The target is an ATP-dependent DNA ligase family profile domain-containing protein from Pseudomonadota, possibly a single domain of it.

Target sequence: MARKKPPVDNGFILFDILYQDGARTSNRKVPTAEIDSYDSEGSIRAFIEGQDRKIAEMSGNPRGPIKSITRSDV

Starting nanobody, numbered sequentially along the chain: QVQLVESGGGSVQAGGSLRLSCAASGVTFSLDAMGWFRQAPGKQREFVAAIDVDLDETYYADSVKGRFTITRDNAKNTMYLQMDSLKPEDTAVYYCNAIREDDEGSFEHYWGQGTQVTVSS

Folding the sequences together gives this model.
């Protein structure tokens, strides 16, 4: 599969994350291919948690549990 | 075998800029993230910045936010650290780091040899 490079079709949806400890992150990209239409919230959460694990591994600063996930863009 | 080679270090006056590069070679698989760490004499190594390889999302230590910018060249497996408004406390050996998640969910780390950055007042 060729890499996706169209300027207007990036294949991502943006989300804002609120963590149970009150921390927030915004504009988190989730590829649409990673979103399961039968369990969209669960699949989005799993993807974000995977990203968080990668960054925690490098930074030593783990994120806590996610409290809520909301779509960023209009 | 993965090799990371840093370059671009040197000496500058406070307020100056440097751009570090980290080239990855020998990579037969996708890396998951790349980043920069630094270690000043007599101190523990500390995180500076990271970039997610798939999404190019960036993360910074608080001490460098607004002054340092991490980027990646998708075509070359190379990442960069643009360091602006340098301060004497930024003096350190800067190390490139990359990680790969294996099939069991563990991370492999790869490290460069380091490049010296010295900022004089």
């Amino acid at each position: 599969m060729a890499r996706k490079k169209p300027p207007v079709d990036n294949g991502f949806i943006l989300f804002d994350i609120l963590y149970q400890d009150g921390a927030r992150t915004s504009n988190r990209k989730v590829p649409t291919a990673e979103i399961d239409s039968y369990d969209s919230e669960g699949s989005i959460r799993a993807f974000i948690e995977g990203q968080d694990r990668k960054i925690a591994e490098m930074s030593g600063n783990p994120r806590g549990p996610i409290k809520s996930i909301t779509r960023s863009d209009v | 075998q993965v090799q990371l080679v840093e370059s671009g270090g040197g000496s500058v006056q406070a307020g100056g800029s440097l751009r570090l590069s980290c080239a990855a070679s020998g990579v037969t698989f996708s890396l998951d993230a790349m980043g920069w760490f630094r270690q000043a004499p007599g101190k523990q190594r500390e995180f500076v910045a990271a970039i997610d390889v798939d999404l190019d999302e960036t993360y910074y230590a608080d001490s460098v936010k607004g002054r340092f910018t991490i980027t990646r060249d998708n075509a070359k497996n190379t990442m960069y650290l643009q360091m602006d408004s340098l301060k004497p406390e930024d003096t350190a050996v800067y190390y490139c780091n990359a990680i790969r998640e294996d099939d069991e969910g563990s991370f492999e780390h790869y490290w460069g040899q380091g490049t010296q950055v010295t900022v004089s007042s």

All structures and binding effects described here are computed predictions, not experimental measurements.

## Variant 1: Leu55 and Gly105

The binder receives arginine in place of Leu55 in CDR2 and phenylalanine in place of Gly105 in CDR3. Leu55 rests against the target's Phe12, Lys29 and Phe47, while Gly105 has no lasting contact.

In the prediction, this variant looks like a far worse binder than the parent, the best design so far. No reliable complex emerges. Arginine may suit the aromatic patch poorly, though the new phenylalanine could also be responsible.

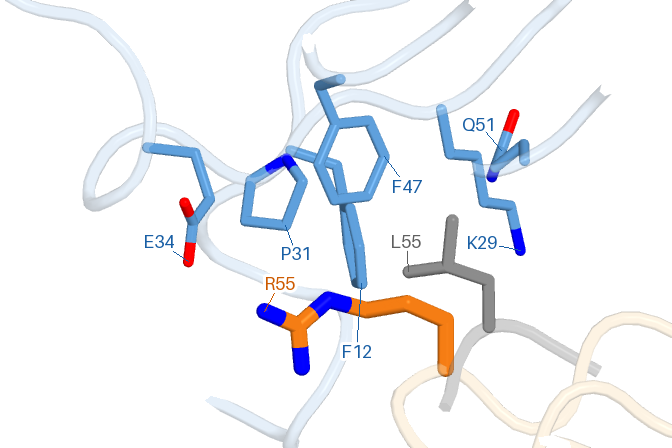
Arginine in place of Leu55 near target Phe12, Lys29 and Phe47, with the old side chain gray, the new one orange and target residues blue. Throughout, dashed lines are the polar contacts of just the one model drawn; a bond that most other predictions lack is treated as absent in the text.

## Variant 2: Asp32, Asn97 and Phe107

This variant has tyrosine in place of Asp32 in CDR1, and aspartate in place of Asn97 and lysine in place of Phe107 in CDR3. On the target helix, Asp32 touches Lys54, Asn97 touches Met58, and Phe107 covers Arg53, Lys54 and Glu57.

The mutations leave the predicted hold on the target looser, and the binding position becomes uncertain. One possible cause is replacing a flat ring with a positive charge beside two basic target residues.

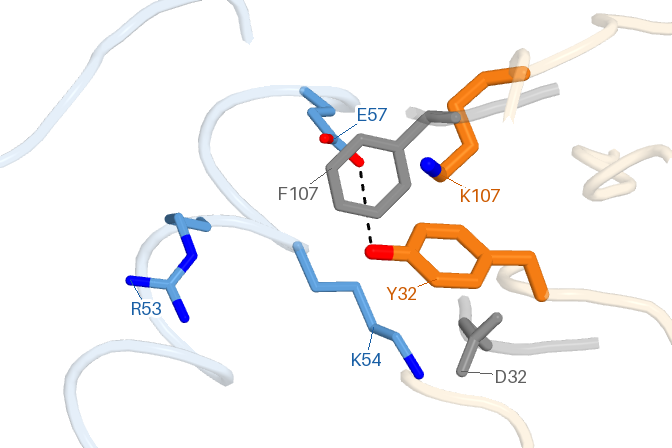
Lysine in place of Phe107 and tyrosine in place of Asp32, with target Arg53, Lys54 and Glu57.

## Variant 3: Gly35 and Tyr59

Next come serine in place of Gly35 in CDR1, which grazes target Met58, and phenylalanine in place of Tyr59 in CDR2, which lies against target Ile55.

The pair is predicted to leave complex formation essentially unaffected, so the parent stays. Ser35 hydrogen-bonds to the Met58 backbone and Phe59 touches Ile55 and Met58, but binder Asn97 and Ile99 lose some packing. Gains and losses may cancel.

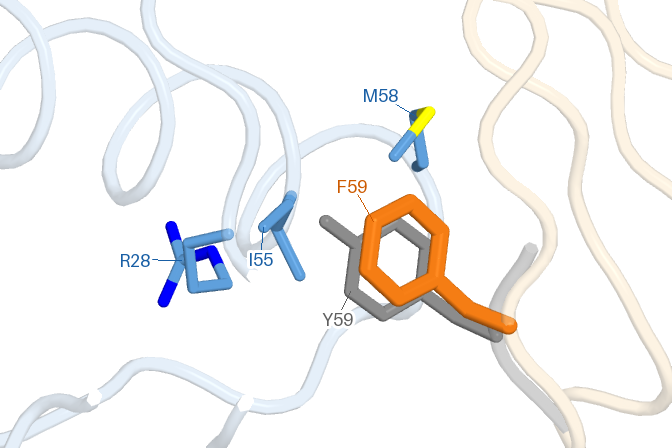
Phenylalanine in place of Tyr59, with target Arg28, Ile55 and Met58.

## Variant 4: Phe29, Ile99 and Glu101

The binder takes serine in place of Phe29 in CDR1, plus leucine in place of Ile99 and lysine in place of Glu101 in CDR3. Phe29 has no regular target partner, Ile99 meets target Lys54, Glu57 and Met58, and Glu101 forms a salt bridge with target Arg53.

The modelled variant looks like neither a better nor a worse binder and is set aside. Leu99 touches Glu57 and Met58, while Ser29 and Lys101 engage nothing consistently. Either the salt bridge matters little or another mutation offsets its loss.

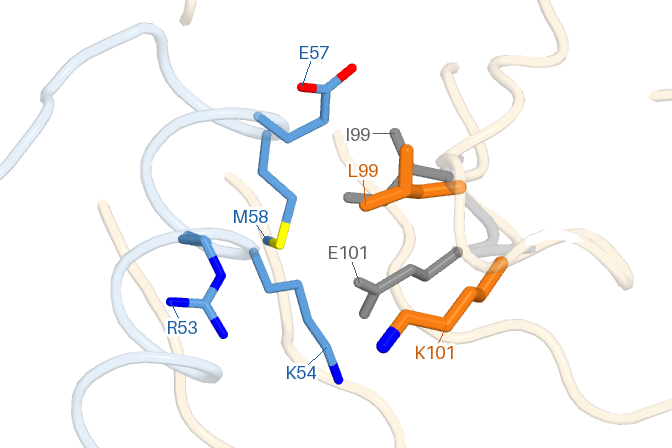
Leucine in place of Ile99 and lysine in place of Glu101, with target Arg53, Lys54, Glu57 and Met58.

## Variant 5: Asn97, Ile99 and Phe107

Here CDR3 carries leucine in place of Asn97, glutamate in place of Ile99 and lysine in place of Phe107. Together the old residues cover target Arg53, Lys54, Glu57 and Met58.

The computed hold is much looser than the parent's, with no dependable binding position. Charged groups probably substitute poorly for hydrophobic side chains resting on methionine and the carbon stems of charged target residues.

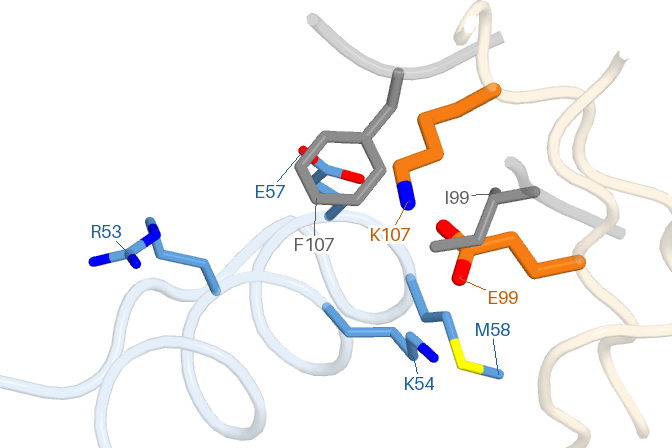
Glutamate in place of Ile99 and lysine in place of Phe107, with target Arg53, Lys54, Glu57 and Met58.

## Variant 6: Asp52

The only mutation is proline in place of Asp52, a CDR2 residue salt-bridged to target Lys54.

It is expected to leave complex formation about unchanged and is not kept. Pro52 leans on target Ile55, and binder Glu57 loses its hydrogen bond to the target's Lys29 backbone. Binder Asp32 now pairs with Lys54, which may make the original salt bridge dispensable.

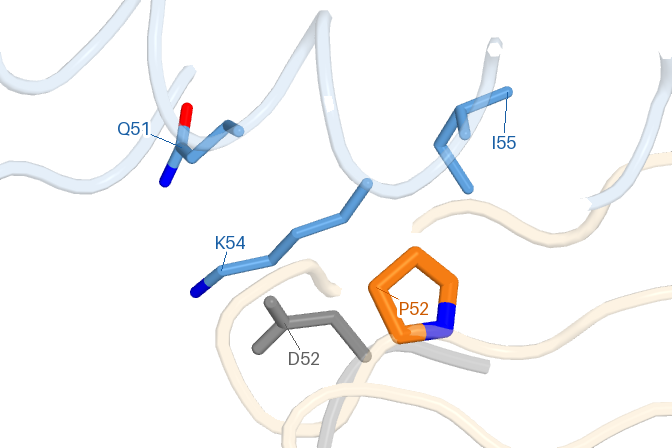
Proline in place of Asp52, with target Gln51, Lys54 and Ile55.

## Variant 7: Phe107

This variant has only isoleucine in place of Phe107, the ring spanning target Arg53, Lys54 and Glu57.

It looks like a worse binder than the parent in the prediction, which cannot place it with confidence. Hydrophobicity alone seems insufficient. A broad aromatic face probably covers these long side chains better, and can interact favorably with their positive charges.

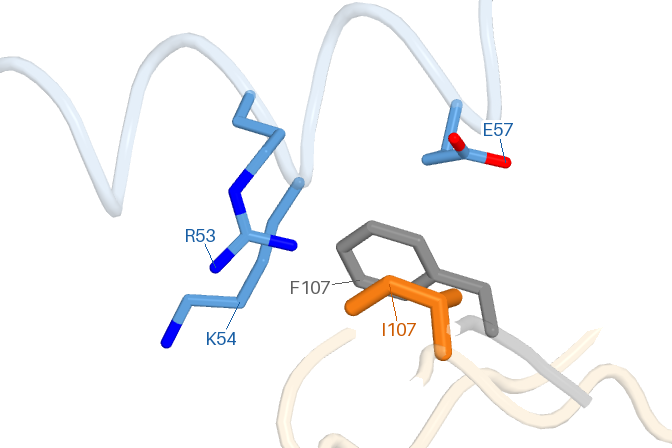
Isoleucine in place of Phe107, with target Arg53, Lys54 and Glu57.

## Variant 8: Gly35 and Asp52

The binder gets methionine in place of Gly35, at the edge of target Met58, and serine in place of Asp52, the partner of target Lys54.

These leave the predicted hold far looser, and no convincing complex forms. Since position 52 tolerates losing its charge, crowding by methionine at 35 is the likelier explanation, though it is not tested alone.

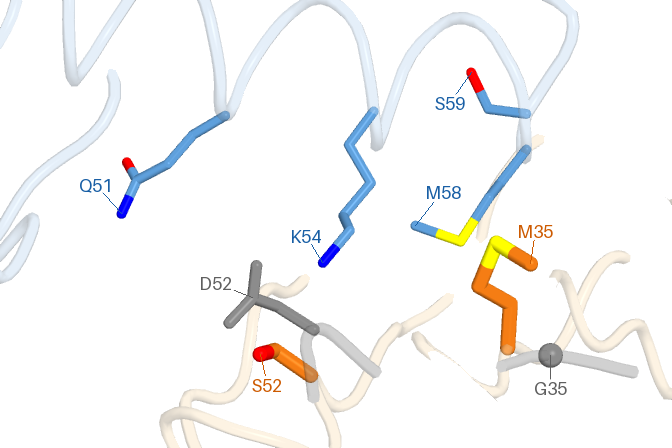
Methionine in place of Gly35 and serine in place of Asp52, with target Gln51, Lys54, Met58 and Ser59.

## Variant 9: Ala33, Asp52 and Glu57

The binder has leucine in place of Ala33 in CDR1, with asparagine in place of Asp52 and arginine in place of Glu57 in CDR2. Ala33 only brushes target Met58, Asp52 pairs with target Lys54, and binder Glu57 hydrogen-bonds to the target's Lys29 backbone.

The combination is predicted to favor complex formation strongly and becomes the parent. Leu33 reaches target Ile55 and Met58, plausibly filling space that alanine leaves empty. Asn52 hydrogen-bonds to target Gln51, while binder Asp32 takes over the Lys54 salt bridge. Arg57 hydrogen-bonds to the target's Ser26 backbone and lies along its Arg28 despite their like charges. The credit cannot be divided among the mutations.

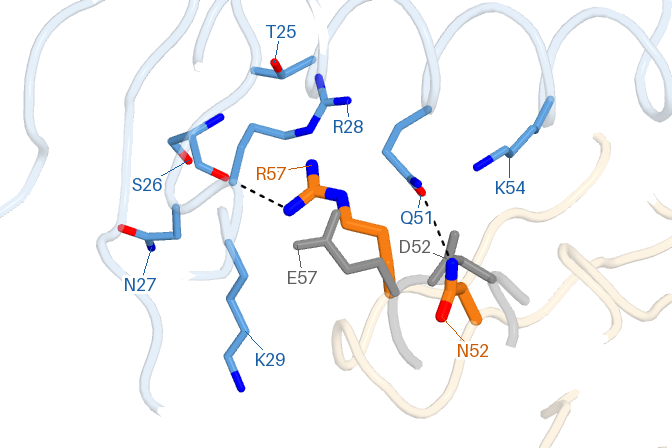
Arginine in place of binder Glu57 and asparagine in place of Asp52, with target Ser26, Arg28, Lys29, Gln51 and Lys54.

## Variant 10: Leu31 and Ile99

This variant introduces isoleucine in place of Leu31, a CDR1 residue without sustained target contact, and leucine in place of Ile99, which meets target Lys54, Glu57 and Met58.

As modelled, it looks like a better binder, and both mutations carry forward. Ile31 also stays clear of the target, and Leu99 touches Lys54 and Glu57 but not Met58. The contacts do not explain the gain.

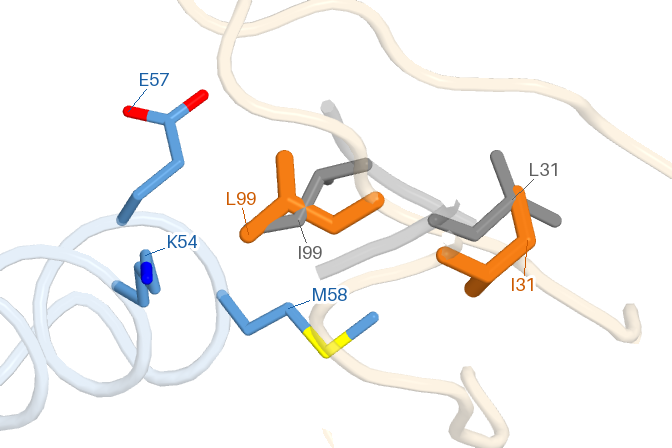
Leucine in place of Ile99 and isoleucine in place of Leu31, with target Lys54, Glu57 and Met58.

## Variant 11: Met34 and Gly35

CDR1 receives glycine in place of Met34 and tyrosine in place of Gly35. Both old residues make only glancing contact with target Met58.

The predicted hold becomes far looser, with no trustworthy binding position. Tyrosine may be too bulky here, and removing Met34, which usually points into a nanobody's core, may unsettle the loop.

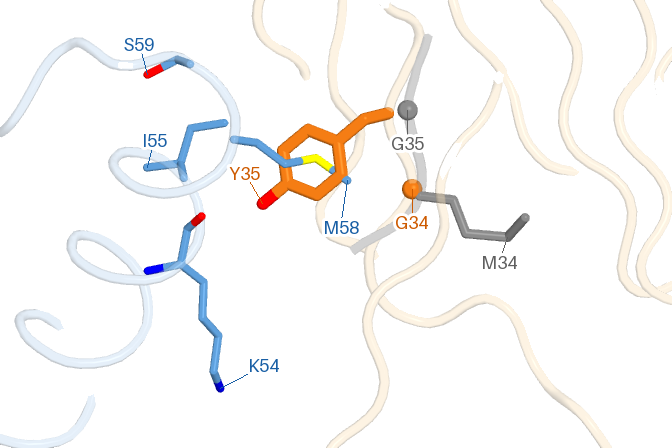
Tyrosine in place of Gly35 and glycine in place of Met34, laid onto the parent's pose beside target Lys54, Ile55, Met58 and Ser59.

## Variant 12: Arg57 and His109

The mutations are alanine in place of Arg57, which contacts target Ser26 and Arg28, and arginine in place of His109, a CDR3 residue that touches and hydrogen-bonds to target Glu57.

Together they are expected to disfavor complex formation strongly. Arg109 hydrogen-bonds to the backbone of target Glu57 and Met58, but Ala57 loses touch with the target. Binder Asn52 and Leu55 also release Gln51, and binder Asp56 loses a salt bridge to Lys29. CDR2 may have lost an anchor, although either mutation could shift the fit.

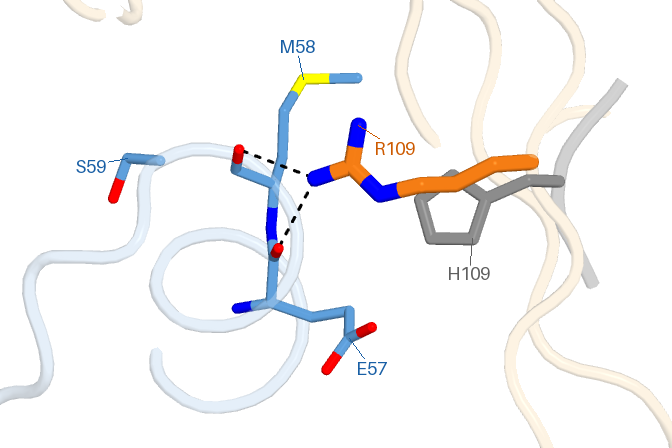
Arginine in place of His109, with target Glu57, Met58 and Ser59.

## Variant 13: Leu33

This variant has tryptophan in place of Leu33, which in the parent sits against target Lys54, Ile55 and Met58.

The prediction makes it look like a much worse binder. Trp33 keeps those partners and adds a hydrogen bond to target Gln51, yet binder Asp32 loses packing on Lys54 and Asn97 loses Met58. The large ring may prop the surfaces apart, so extra contacts need not mean a better fit.

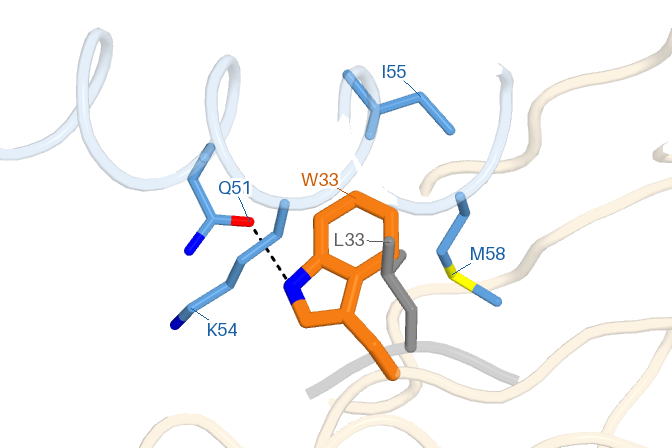
Tryptophan in place of Leu33, with target Gln51, Lys54, Ile55 and Met58.

## Variant 14: Leu99

Putting isoleucine in place of Leu99, which touches target Lys54 and Glu57, restores the starting residue.

This leaves the computed hold looser than the parent's. Ile99 regains target Met58, but binder Glu101 no longer rests on Lys54. The reversal isolates a preference for leucine in this parent, perhaps because its branching suits the neighboring side chains better.

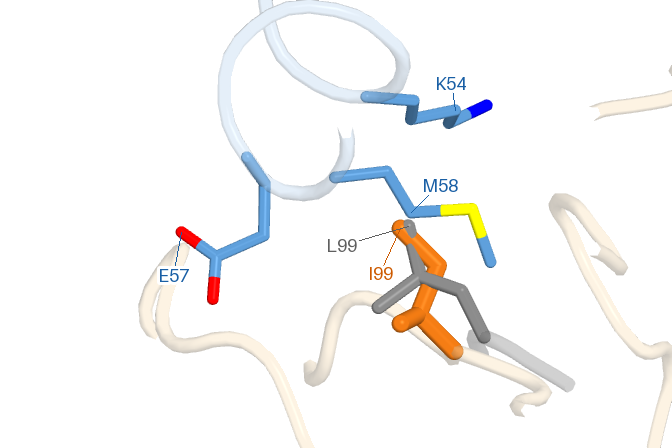
Isoleucine in place of Leu99, with target Lys54, Glu57 and Met58.

## Variant 15: Asp56

CDR2 takes glycine in place of Asp56, which forms a salt bridge with target Lys29.

The mutation is predicted to favor complex formation, and this variant becomes the parent. Gly56 makes no lasting contact and binder Leu55 lets go of target Gln51, so contacts do not account for the result. Glycine may ease the loop's turn, while an exposed salt bridge often contributes little.

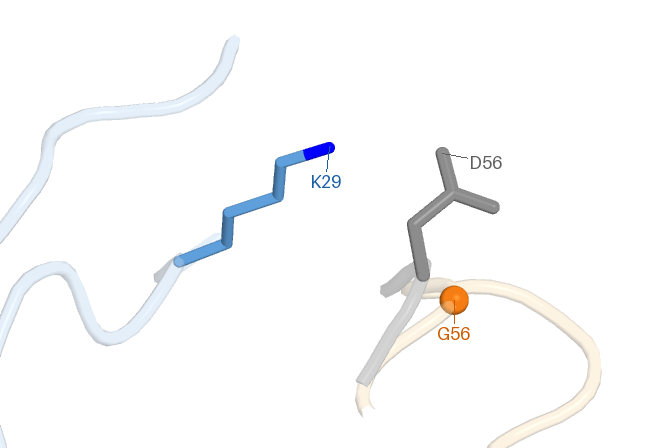
Glycine in place of Asp56, with target Lys29.

## Variant 16: Asp32 and Leu33

This variant has isoleucine in place of Asp32, the salt-bridge partner of target Lys54, and valine in place of Leu33, which touches target Lys54, Ile55 and Met58.

It looks like a far worse binder in the model, which finds no credible complex. Isoleucine cannot pair with lysine's charge and valine has less reach than leucine; either change could be responsible.

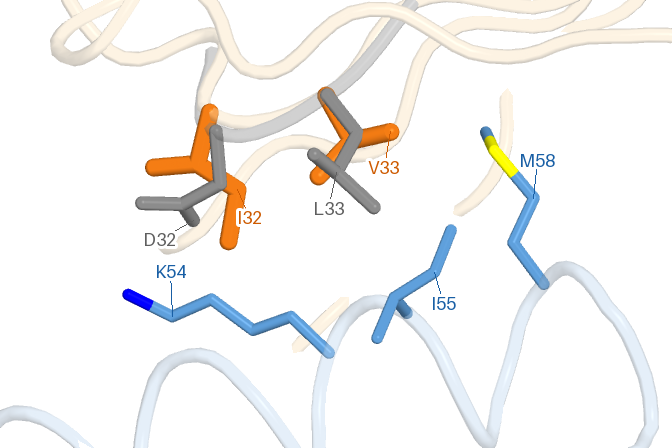
Valine in place of Leu33 and isoleucine in place of Asp32, laid onto the parent's pose beside target Lys54, Ile55 and Met58.

## Variant 17: Gly35, Tyr59 and Glu101

The binder receives proline in place of Gly35, phenylalanine in place of Tyr59 and histidine in place of Glu101. Gly35 skims target Met58, Tyr59 touches target Ile55, and Glu101 now forms a salt bridge with target Lys54.

The expected hold is far looser, and the binding position is unresolved. Earlier variants tolerate Phe59 and the loss of Glu101, so backbone distortion by proline is a reasonable suspect, although the parent has since changed.

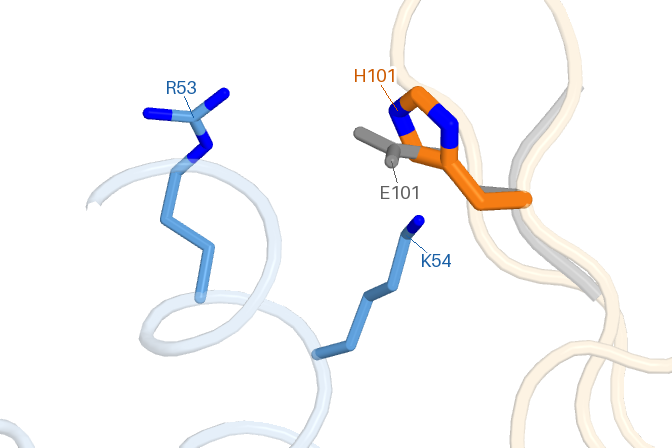
Histidine in place of Glu101, laid onto the parent's pose beside target Arg53 and Lys54.

## Variant 18: Leu33 and Tyr59

The mutations are tyrosine in place of Leu33, which contacts target Lys54, Ile55 and Met58, and threonine in place of Tyr59, which also touches Ile55.

The pair is predicted to disfavor complex formation strongly. Both new residues keep the old partners, while target Met58 trades contact with binder Asn97 for Leu99. As with tryptophan, a ring at 33 may be too large, but the smaller threonine could also cover Ile55 less well.

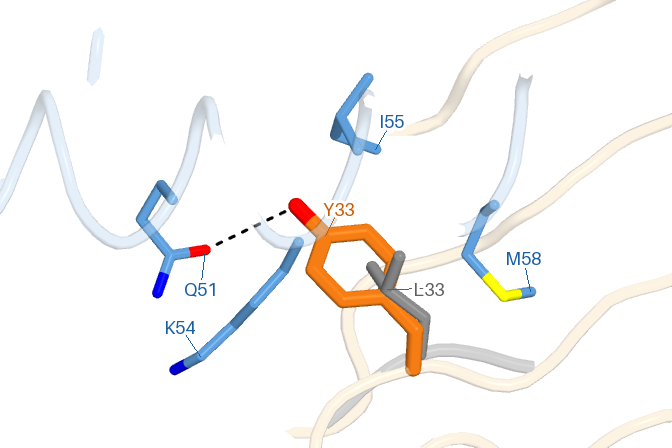
Tyrosine in place of Leu33, with target Gln51, Lys54, Ile55 and Met58.

## What the predictions favor

Variant 15 is the best design overall, with a confidently modelled interface and far better predicted binding than the start. It carries Ile31, Leu33, Asn52, Gly56, Arg57 and Leu99.

Final sequence: QVQLVESGGGSVQAGGSLRLSCAASGVTFSIDLMGWFRQAPGKQREFVAAINVDLGRTYYADSVKGRFTITRDNAKNTMYLQMDSLKPEDTAVYYCNALREDDEGSFEHYWGQGTQVTVSS

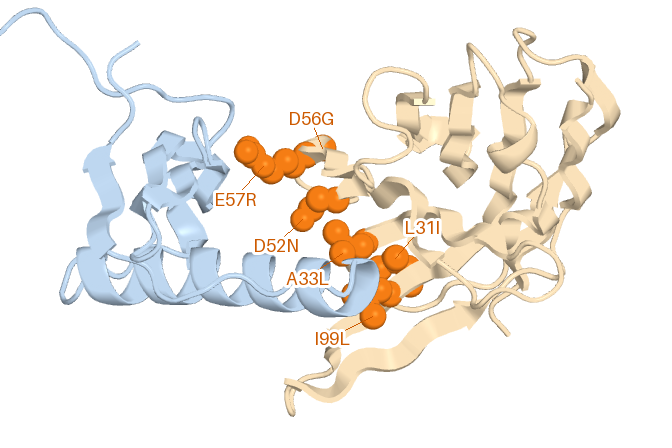
The whole final complex, with the target pale blue, the binder pale orange and side chains that differ from the start as orange spheres.

The predictions favor a close, largely hydrophobic fit along the target helix from Gln51 to Ser59. Leucine at binder position 33 covers target Lys54, Ile55 and Met58. Framework Phe37 and Phe47, with Asn97, surround Met58, and a ring at 59 meets Ile55. Leucine at 99 and phenylalanine at 107 lie across the helix's long charged side chains, while binder Leu55 meets the target's Phe12 and Phe47.

Polar groups complete the site, though none of these is tested alone in the final design. Binder Asp32 and Glu101 pair with target Lys54, Asn52 bonds to Gln51, His109 to Glu57, and Arg57 to the Ser26 backbone. At binder position 56, glycine is preferred to aspartate despite the lost salt bridge.

The predictions argue against tryptophan at binder position 33 and isoleucine at 99 or 107. Less certainly, because they appear only in combinations, they also discourage tyrosine at 33, bulk or proline at 35, charges at 55, 99 or 107, and removal of Asp32 or Arg57.